Engineer: The target is an ABC transporter domain-containing protein from Campylobacter.

Target sequence: MAINFKNISKSYGDHLVLDNINTSFKEGQTTVIVGSSGCGKSTLLRCINLLEIPQSGTLEVDDRSVNFKEKLSSKELLEIRKKTGMVFQSFNLFPHLTALQNVTEAPIYVQKKDKNEAIKEAKELLAKVGLSHKEDTYPNRLSGGQAQRVAIARALAVNPYFLLLDEPTSALDPELEAEVLKVILSLAKEKKSMIIVTHNMNFARKIADRILFLDKSVIAFDGLVDEFFKSQNERIKSFISAMDI

Starting minibinder: SNEEKKLKKELKDAMIDLFYDNFFLQYYKITAEKRGDKETVKEIKKIQKEIEKLDKRVDNGDKDYKKLIKEANELIEKIEDTEFKFQKKVAQ

Here is the predicted structure of the unmutated complex.
């Protein structure tokens, strides 16, 4: 058992984005979060690593628990954030570091690994994402697809409990998107624990073990991928039809 | 010495906290850029330049551990204050 949302609510001013959310994310499972633009998909994902702080409820991540009615200390924040590796829509690479350096920084500092060991592992991760030839390249000289594959390698470098992917291909043209999706598919085959926010329904269908459908601030569907796509629920059918363009 | 070993460990722990705070600070910088919040972006860039200087001194083997630890903790506070202010701004 792994990541639990217990009565999580999140607002931006008077706009309620997450309304008393209760759900769990299991190890070794790929959960894909879907829903209309602005429905709270990315907000839910970002609550897991505390990039967004709910107003109420309890978050459990592995052996750590946070009640959002209480003040969150710096130590508690770090302990939760260390459990996950995050892949952002906008890559979030440090522009003054090479691809290799972007991958090694976390293992050296967060995991207290020997520097030479960290470099060796980072090179293997870059090879795994098809970027052995880009180790010394800075982010401004990487394509969007290359930058995102570096970001995936970086997220893997801390051997995270869960990999969180926030619209990992939405900023990419189709050719570059395919390169990134192949990497993510290989991670699913390795049974990496993943939570993915995407509006790419063909990809969601291909990779998901479980679909979490957010609609109007609540979970409107939680179940197997086949059940979602074969659903007779009119809102789900309407959503799938609208996305089938 | 035992004191030197203790200070080295304390510095390493502080630099770990600083790195992690800086990783999330980068997300806030990008978010602030998208919102057109130039003041927050400038503040974050300044903090990140200070982090780069501190990191280089640590990498170059600076042995003034107490000073390095103090600077790391001050930067951690600056980062967390900046994140708090930005989260309040976005929540409004």
């Amino acid at each position: 058992m792994a990541i639990n949302f217990k009565n999580i609510s999140k607002s931006y001013g008077d706009h309620l984005v997450l309304d008393n959310i209760n759900t769990s994310f299991k190890e070794g499972q790929t959960t894909v979060i879907v829903g209309s633009s602005g429905c709270g998909k990315s907000t839910l994902l970002r609550c897991i690593n505390l990039l967004e702080i709910p107003q109420s409820g309890t978050l459990e991540v592995d052996d750590r628990s946070v009640n959002f009615k209480e003040k969150l200390s710096s130590k508690e924040l770090l302990e939760i954030r260390k459990k996950t590796g995050m892949v952002f829509q906008s890559f979030n690479l440090f522009p003054h570091l090479t691809a290799l350096q972007n991958v090694t920084e976390a293992p050296i500092y967060v995991q207290k690994k020997d520097k030479n060991e960290a470099i060796k592992e980072a090179k293997e991760l870059l090879a795994k994402v098809g970027l052995s030839h880009k180790e010394d390249t800075y982010p401004n000289r990487l394509s969007g697809g290359q930058a995102q594959r570096v970001a995936i390698a970086r997220a893997l470098a801390v051997n995270p409990y869960f990999l969180l992917l926030d619209e990992p291909t939405s900023a990419l043209d189709p050719e570059l998107e395919a390169e990134v999706l192949k990497v993510i598919l290989s991670l699913a085959k390795e049974k990496k624990s993943m939570i993915i926010v995407t509006h790419n329904m063909n990809f969601a269908r291909k990779i998901a073990d479980r679909i979490l459908f957010l609609d109007k601030s609540v979970i409107a569907f939680d179940g197997l991928v086949d059940e979602f796509f074969k659903s007779q629920n009119e809102r789900i059918k309407s959503f799938i039809s609208a996305m089938d363009i | 010495s035992n004191e030197e070993k203790k200070l080295k460990k304390e510095l390493k722990d502080a630099m770990i906290d600083l790195f992690y705070d800086n990783f999330f600070l980068q997300y806030y910088k990008i978010t602030a850029e998208k919102r057109g919040d130039k003041e927050t972006v400038k503040e974050i860039k300044k903090i990140q330049k200070e982090i780069e200087k501190l990191d280089k001194r640590v990498d170059n083997g600076d042995k003034d551990y107490k000073k390095l630890i103090k600077e790391a903790n001050e930067l951690i506070e600056k980062i967390e204050d900046t994140e708090f202010k930005f989260q309040k701004k976005v929540a409004q």

Analyst: None of these binders has been made or tested, so every structure and binding effect here is a prediction.

Engineer: Q26, in the binder's first helix, rests against target N92 and F94. What does Q26R do?

Analyst: It is expected to reduce affinity, so the starting design remains the parent. No reliable pose emerges; a long, charged side chain may fit poorly beside that aromatic ring.

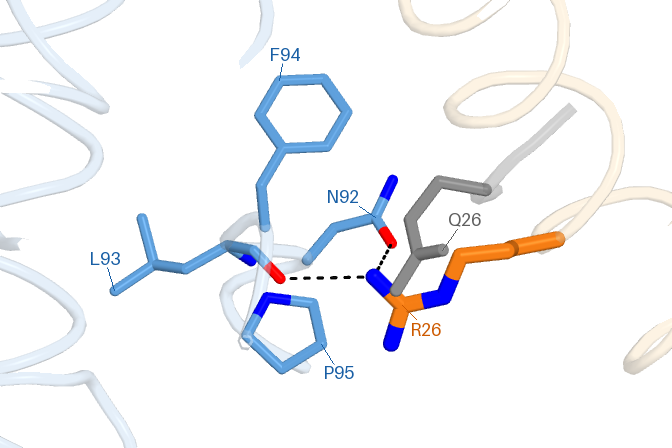
Q26R near target N92 and F94, with the old side chain gray, the new one orange and target residues blue. These views use one predicted model apiece and draw its polar contacts as dashes; the text goes by what most predictions agree on, which may be fewer bonds.

Engineer: In the same helix, I16 lies against target Y109 and V110. How does I16A fare?

Analyst: It scores about level, and the parent stays. Alanine only grazes Y109, V110 and K112, while binder F19 and N22 lose contacts. Isoleucine's bulk seems dispensable.

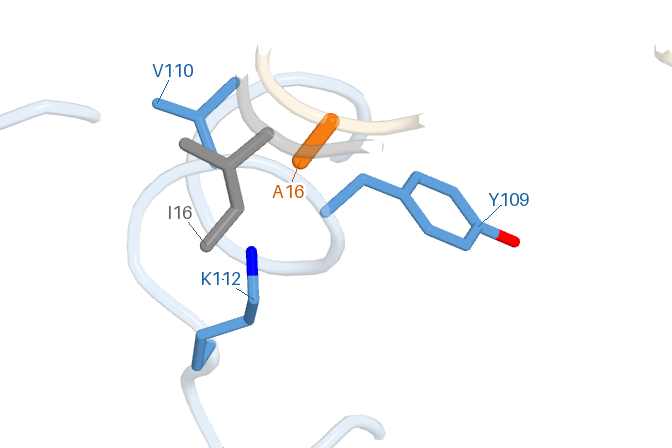
I16A beside target Y109, V110 and K112.

Engineer: Binder Y27 touches target L51 and F88, and its backbone hydrogen-bonds to N92, which binder I30 also touches. What about Y27R with I30M?

Analyst: The pair is predicted to destabilize the complex greatly, leaving no trustworthy pose. This variant alone cannot separate the two mutations.

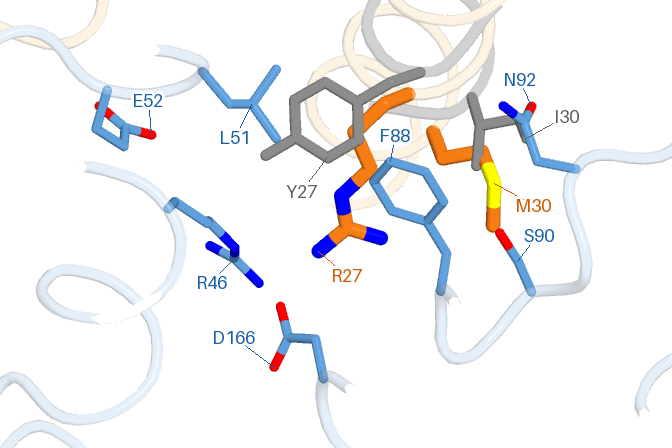
Y27R and I30M near target L51, F88 and N92.

Engineer: Neither D13 nor M15, both in helix 1, contacts the target steadily. And D13E with M15D?

Analyst: That variant underperforms in silico. E13 forms a salt bridge with target K112, and D15 brushes Y109. Binder F19 gains contact with target F94 as Q26 loses it. These contacts don't explain the decline.

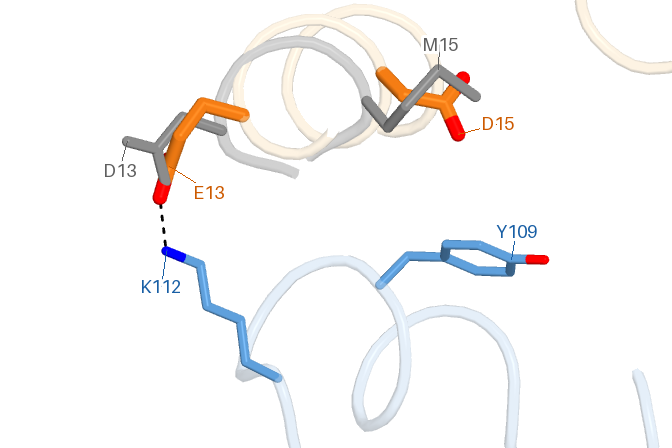
D13E and M15D near target Y109 and K112.

Engineer: What about Y27R alone, replacing the ring against target L51 and F88?

Analyst: It is far inferior by the score, again without a dependable pose. So I30M is not needed for a large drop. Arginine probably suits this hydrophobic patch poorly, especially with the target's positive R46 nearby.

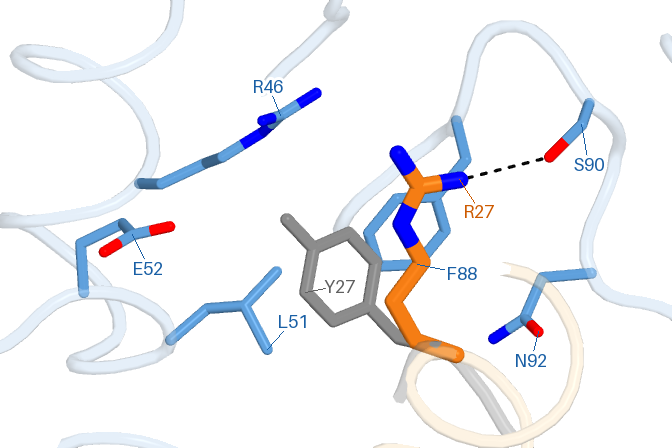
Y27R among target R46, L51, F88 and N92.

Engineer: Take F19L, Y27L, E52Y and A91Y together. Besides Y27's contacts, F19 meets target E105 and A106, binder E52 in helix 2 skims H96, and A91 in helix 3 shares a backbone hydrogen bond with G13.

Analyst: The combination is expected to reduce affinity. The pose shifts: L27 retains only F88, L19 grazes Y109, and Y52 has no steady partner. Y91 reaches target Y12 and E52, but binder F23 loses target F88 and N92. Thinner aromatic packing may be responsible, though no mutation is isolated.

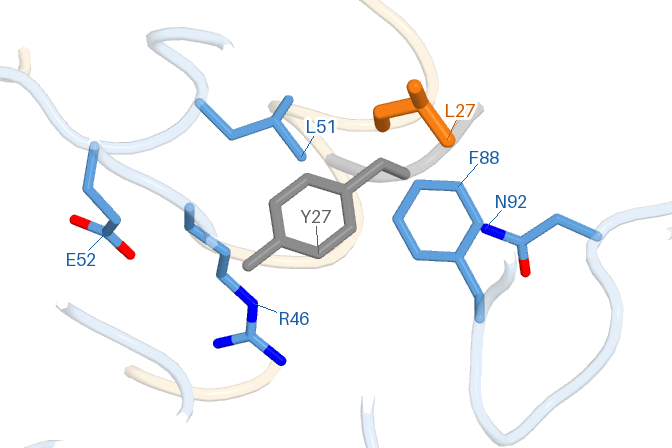
Y27L near target L51, F88 and N92.

Engineer: Back at I16, against target Y109 and V110, what does I16R do?

Analyst: It is predicted to destabilize the complex. Arginine keeps both contacts and adds target K112, but its charge sits near that lysine and K82, making repulsion a likely cause. Binder Y27 also loses its backbone bond to N92.

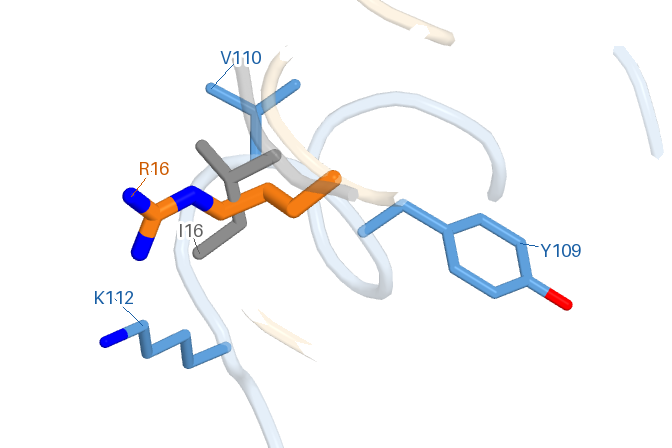
I16R beside target Y109, V110 and K112.

Engineer: Binder Y20 lies on target R81 and K82 and hydrogen-bonds to their backbone. Q87, in helix 3, hardly reaches L50, L51 and I53. How do Y20L and Q87M fare?

Analyst: Together they outperform the parent in silico and are carried forward. L20 gives up the hydrogen bonds but nestles against target L78, R81 and K82, while M87 settles on I53. Better hydrophobic packing plausibly helps, at either site or both.

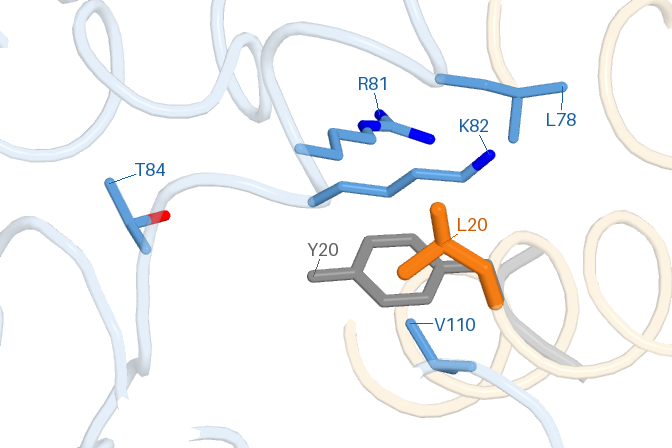
Y20L among target L78, R81 and K82.

Engineer: In this parent, Y27 touches target L51 and F88 and hydrogen-bonds to R46. Binder Q48 and E52 skim F94 and H96, and M87 touches I53. What about Y27H, Q48E, E52D and M87I?

Analyst: The variant is inferior by the score. H27 keeps the packing without the R46 bond, I87 only brushes target K10, L51 and I53, and neither new acid finds a steady partner. The losses at 27 or 87 could be the cause.

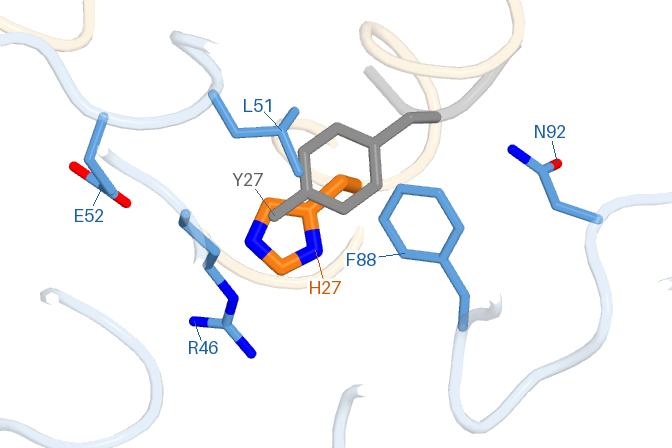
Y27H near target R46, L51 and F88.

Engineer: N22, in helix 1, sits against target F94. And N22I?

Analyst: It underperforms in silico. Isoleucine touches the same ring, so the contacts offer no explanation. A hydrophobic neighbor evidently doesn't guarantee that a hydrophobic replacement helps.

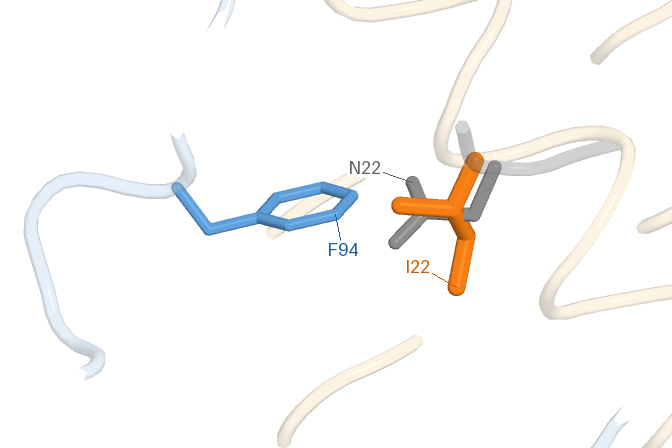
N22I beside target F94.

Engineer: Binder I30 touches target N92, and A91 has its backbone bond to G13. What happens with I30Y and A91F?

Analyst: Affinity is expected to fall. Y30 lies against target S90 instead, and F91 meets Y12 and E52 without the G13 bond. The new ring contacts may not repay those lost.

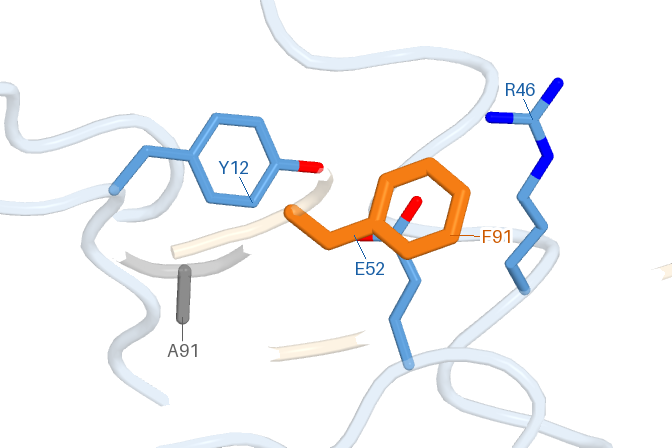
A91F near target Y12, R46 and E52.

Engineer: Consider F24Y, Q26Y, Y27M and D59E. Binder F24 touches target N49, L51 and R81, Q26 touches F94, and Y27 engages R46, L51 and F88. D59, in helix 2, has no steady contact.

Analyst: This set is predicted to destabilize the complex severely, and no credible pose results. Losing Y27 is a suspect, given the earlier variants, but three other mutations accompany it.

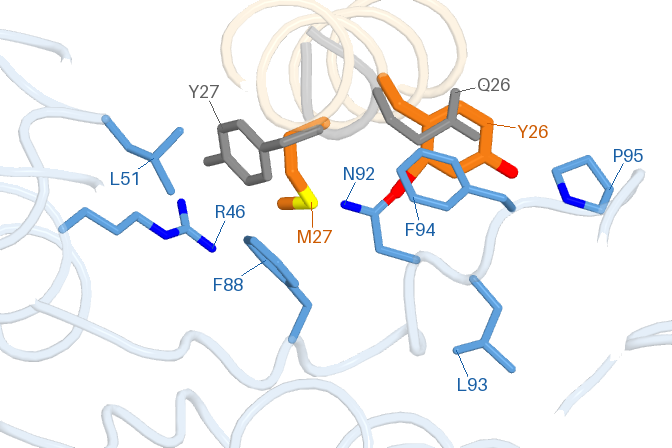
Q26Y and Y27M near target L51, F88, N92 and F94.

Engineer: What about F24E alone, at that site against target N49, L51 and R81?

Analyst: It underperforms badly in silico, with no convincing pose. Although R81 offers an opposite charge, glutamate probably cannot replace the ring's packing, and burying an acid is costly.

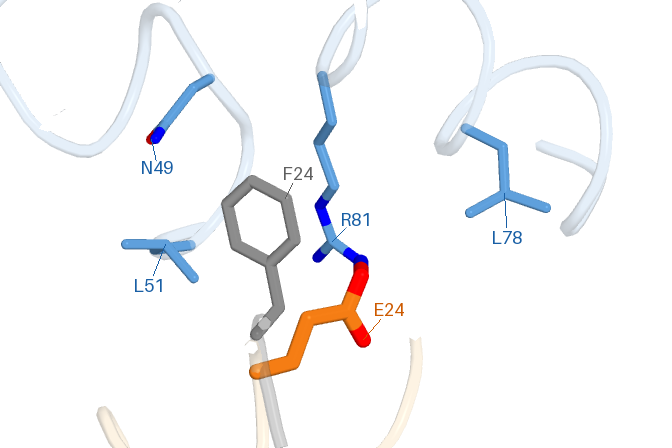
F24E among target N49, L51 and R81.

Engineer: In the current parent, I16 only brushes target V110. How does I16A fare here?

Analyst: It is expected to enhance affinity greatly and becomes the parent. A16 sits against V110, although binder D17 loses a salt bridge to K82 and L20 loses R81. A smaller side chain may let the helix settle closer, but the contacts hardly explain so large a gain. The same mutation was neutral before Y20L and Q87M, so background appears to matter.

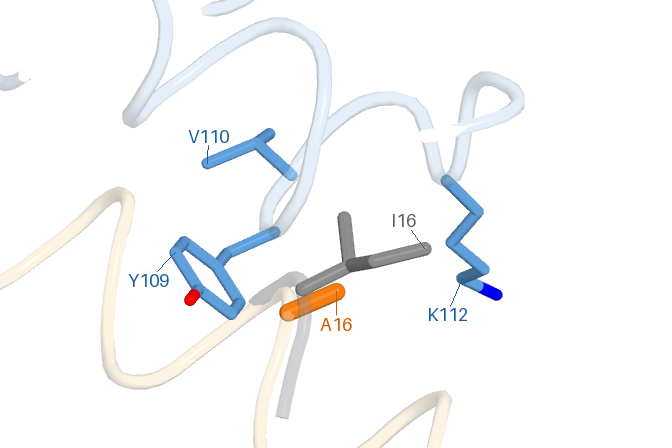
I16A near target Y109, V110 and K112.

Engineer: Binder N22 still touches target F94, and F24 touches N49, L51 and R81. What about N22K with F24Y?

Analyst: The pair is inferior by the score. K22 scarcely reaches F94, and Y24 trades N49 for F88. Binder F19 shifts from target Y109 to E105, A106 and V110, Q26 loses F94, and Y27 loses its R46 bond. Looser packing around F94 may contribute.

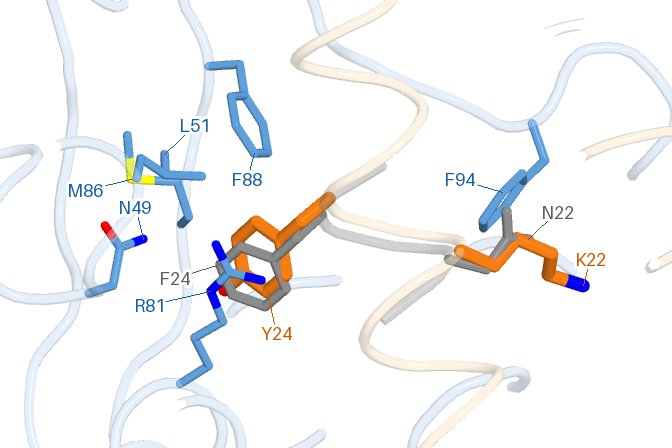
F24Y and N22K near target L51, R81, F88 and F94.

Engineer: Now F19R, F24Y, Y28F and E80M. F24 sits as before, and F19 touches target Y109. Y28 lies on L51 and hydrogen-bonds to its backbone, while E80, in helix 3, bonds to S74 and touches L77.

Analyst: These are predicted to stabilize the complex, and all four are kept. R19 retains Y109 and forms a salt bridge with target E105. Y24 touches L51, R81 and F88, F28 stays on L51 without the hydrogen bond, and M80 spreads across L72, S73, S74 and L77. Elsewhere, binder D17 and F23 gain contacts while D21 and K34 lose theirs. Charge pairing and broader packing may help, but no single mutation can be credited.

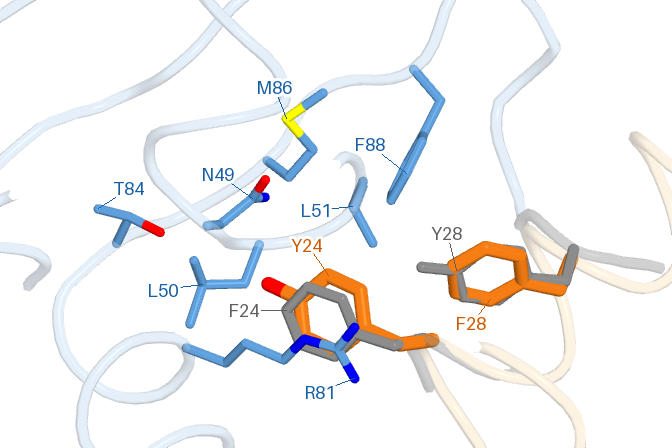
F24Y and Y28F near target L51, R81 and F88.

Engineer: Which design is best overall?

Analyst: That one, which is far superior to the start by the score and has a confidently modelled interface. It carries I16A, F19R, Y20L, F24Y, Y28F, E80M and Q87M.

Final sequence: SNEEKKLKKELKDAMADLRLDNFYLQYFKITAEKRGDKETVKEIKKIQKEIEKLDKRVDNGDKDYKKLIKEANELIEKIMDTEFKFMKKVAQ

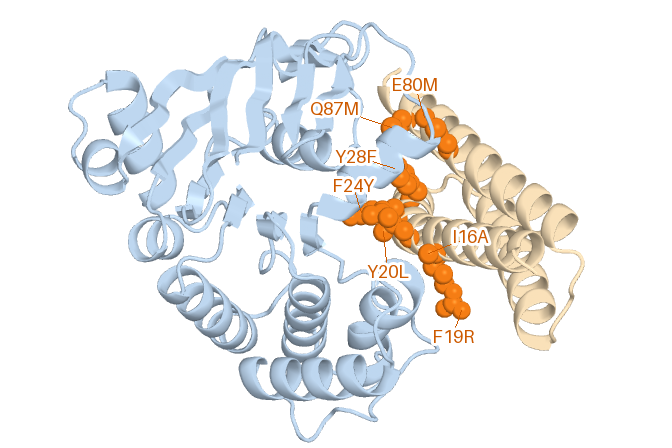
The final complex, with the target pale blue, the binder pale orange and side chains that differ from the start as orange spheres.

Engineer: What does this target want from a binder?

Analyst: The predictions favor an aromatic stripe on helix 1, at binder positions 23, 24, 27 and 28, covering target L51, F88 and F94. Position 24 accommodates phenylalanine or tyrosine, and every variant replacing Y27 scores worse. They also favor a small residue at 16 against target V110, alongside N22 and Q26 near F94.

With support only from combined mutations, they favor leucine at 20, methionines at 80 and 87 against target L77 and I53, and arginine at 19 facing E105. Binder D13, D17 and E83 pair with the target's positive K112, K82 and R81.

They disfavor arginine at 16, 26 or 27, glutamate at 24 and isoleucine at 22, and variants with a large ring at 91 also fare worse.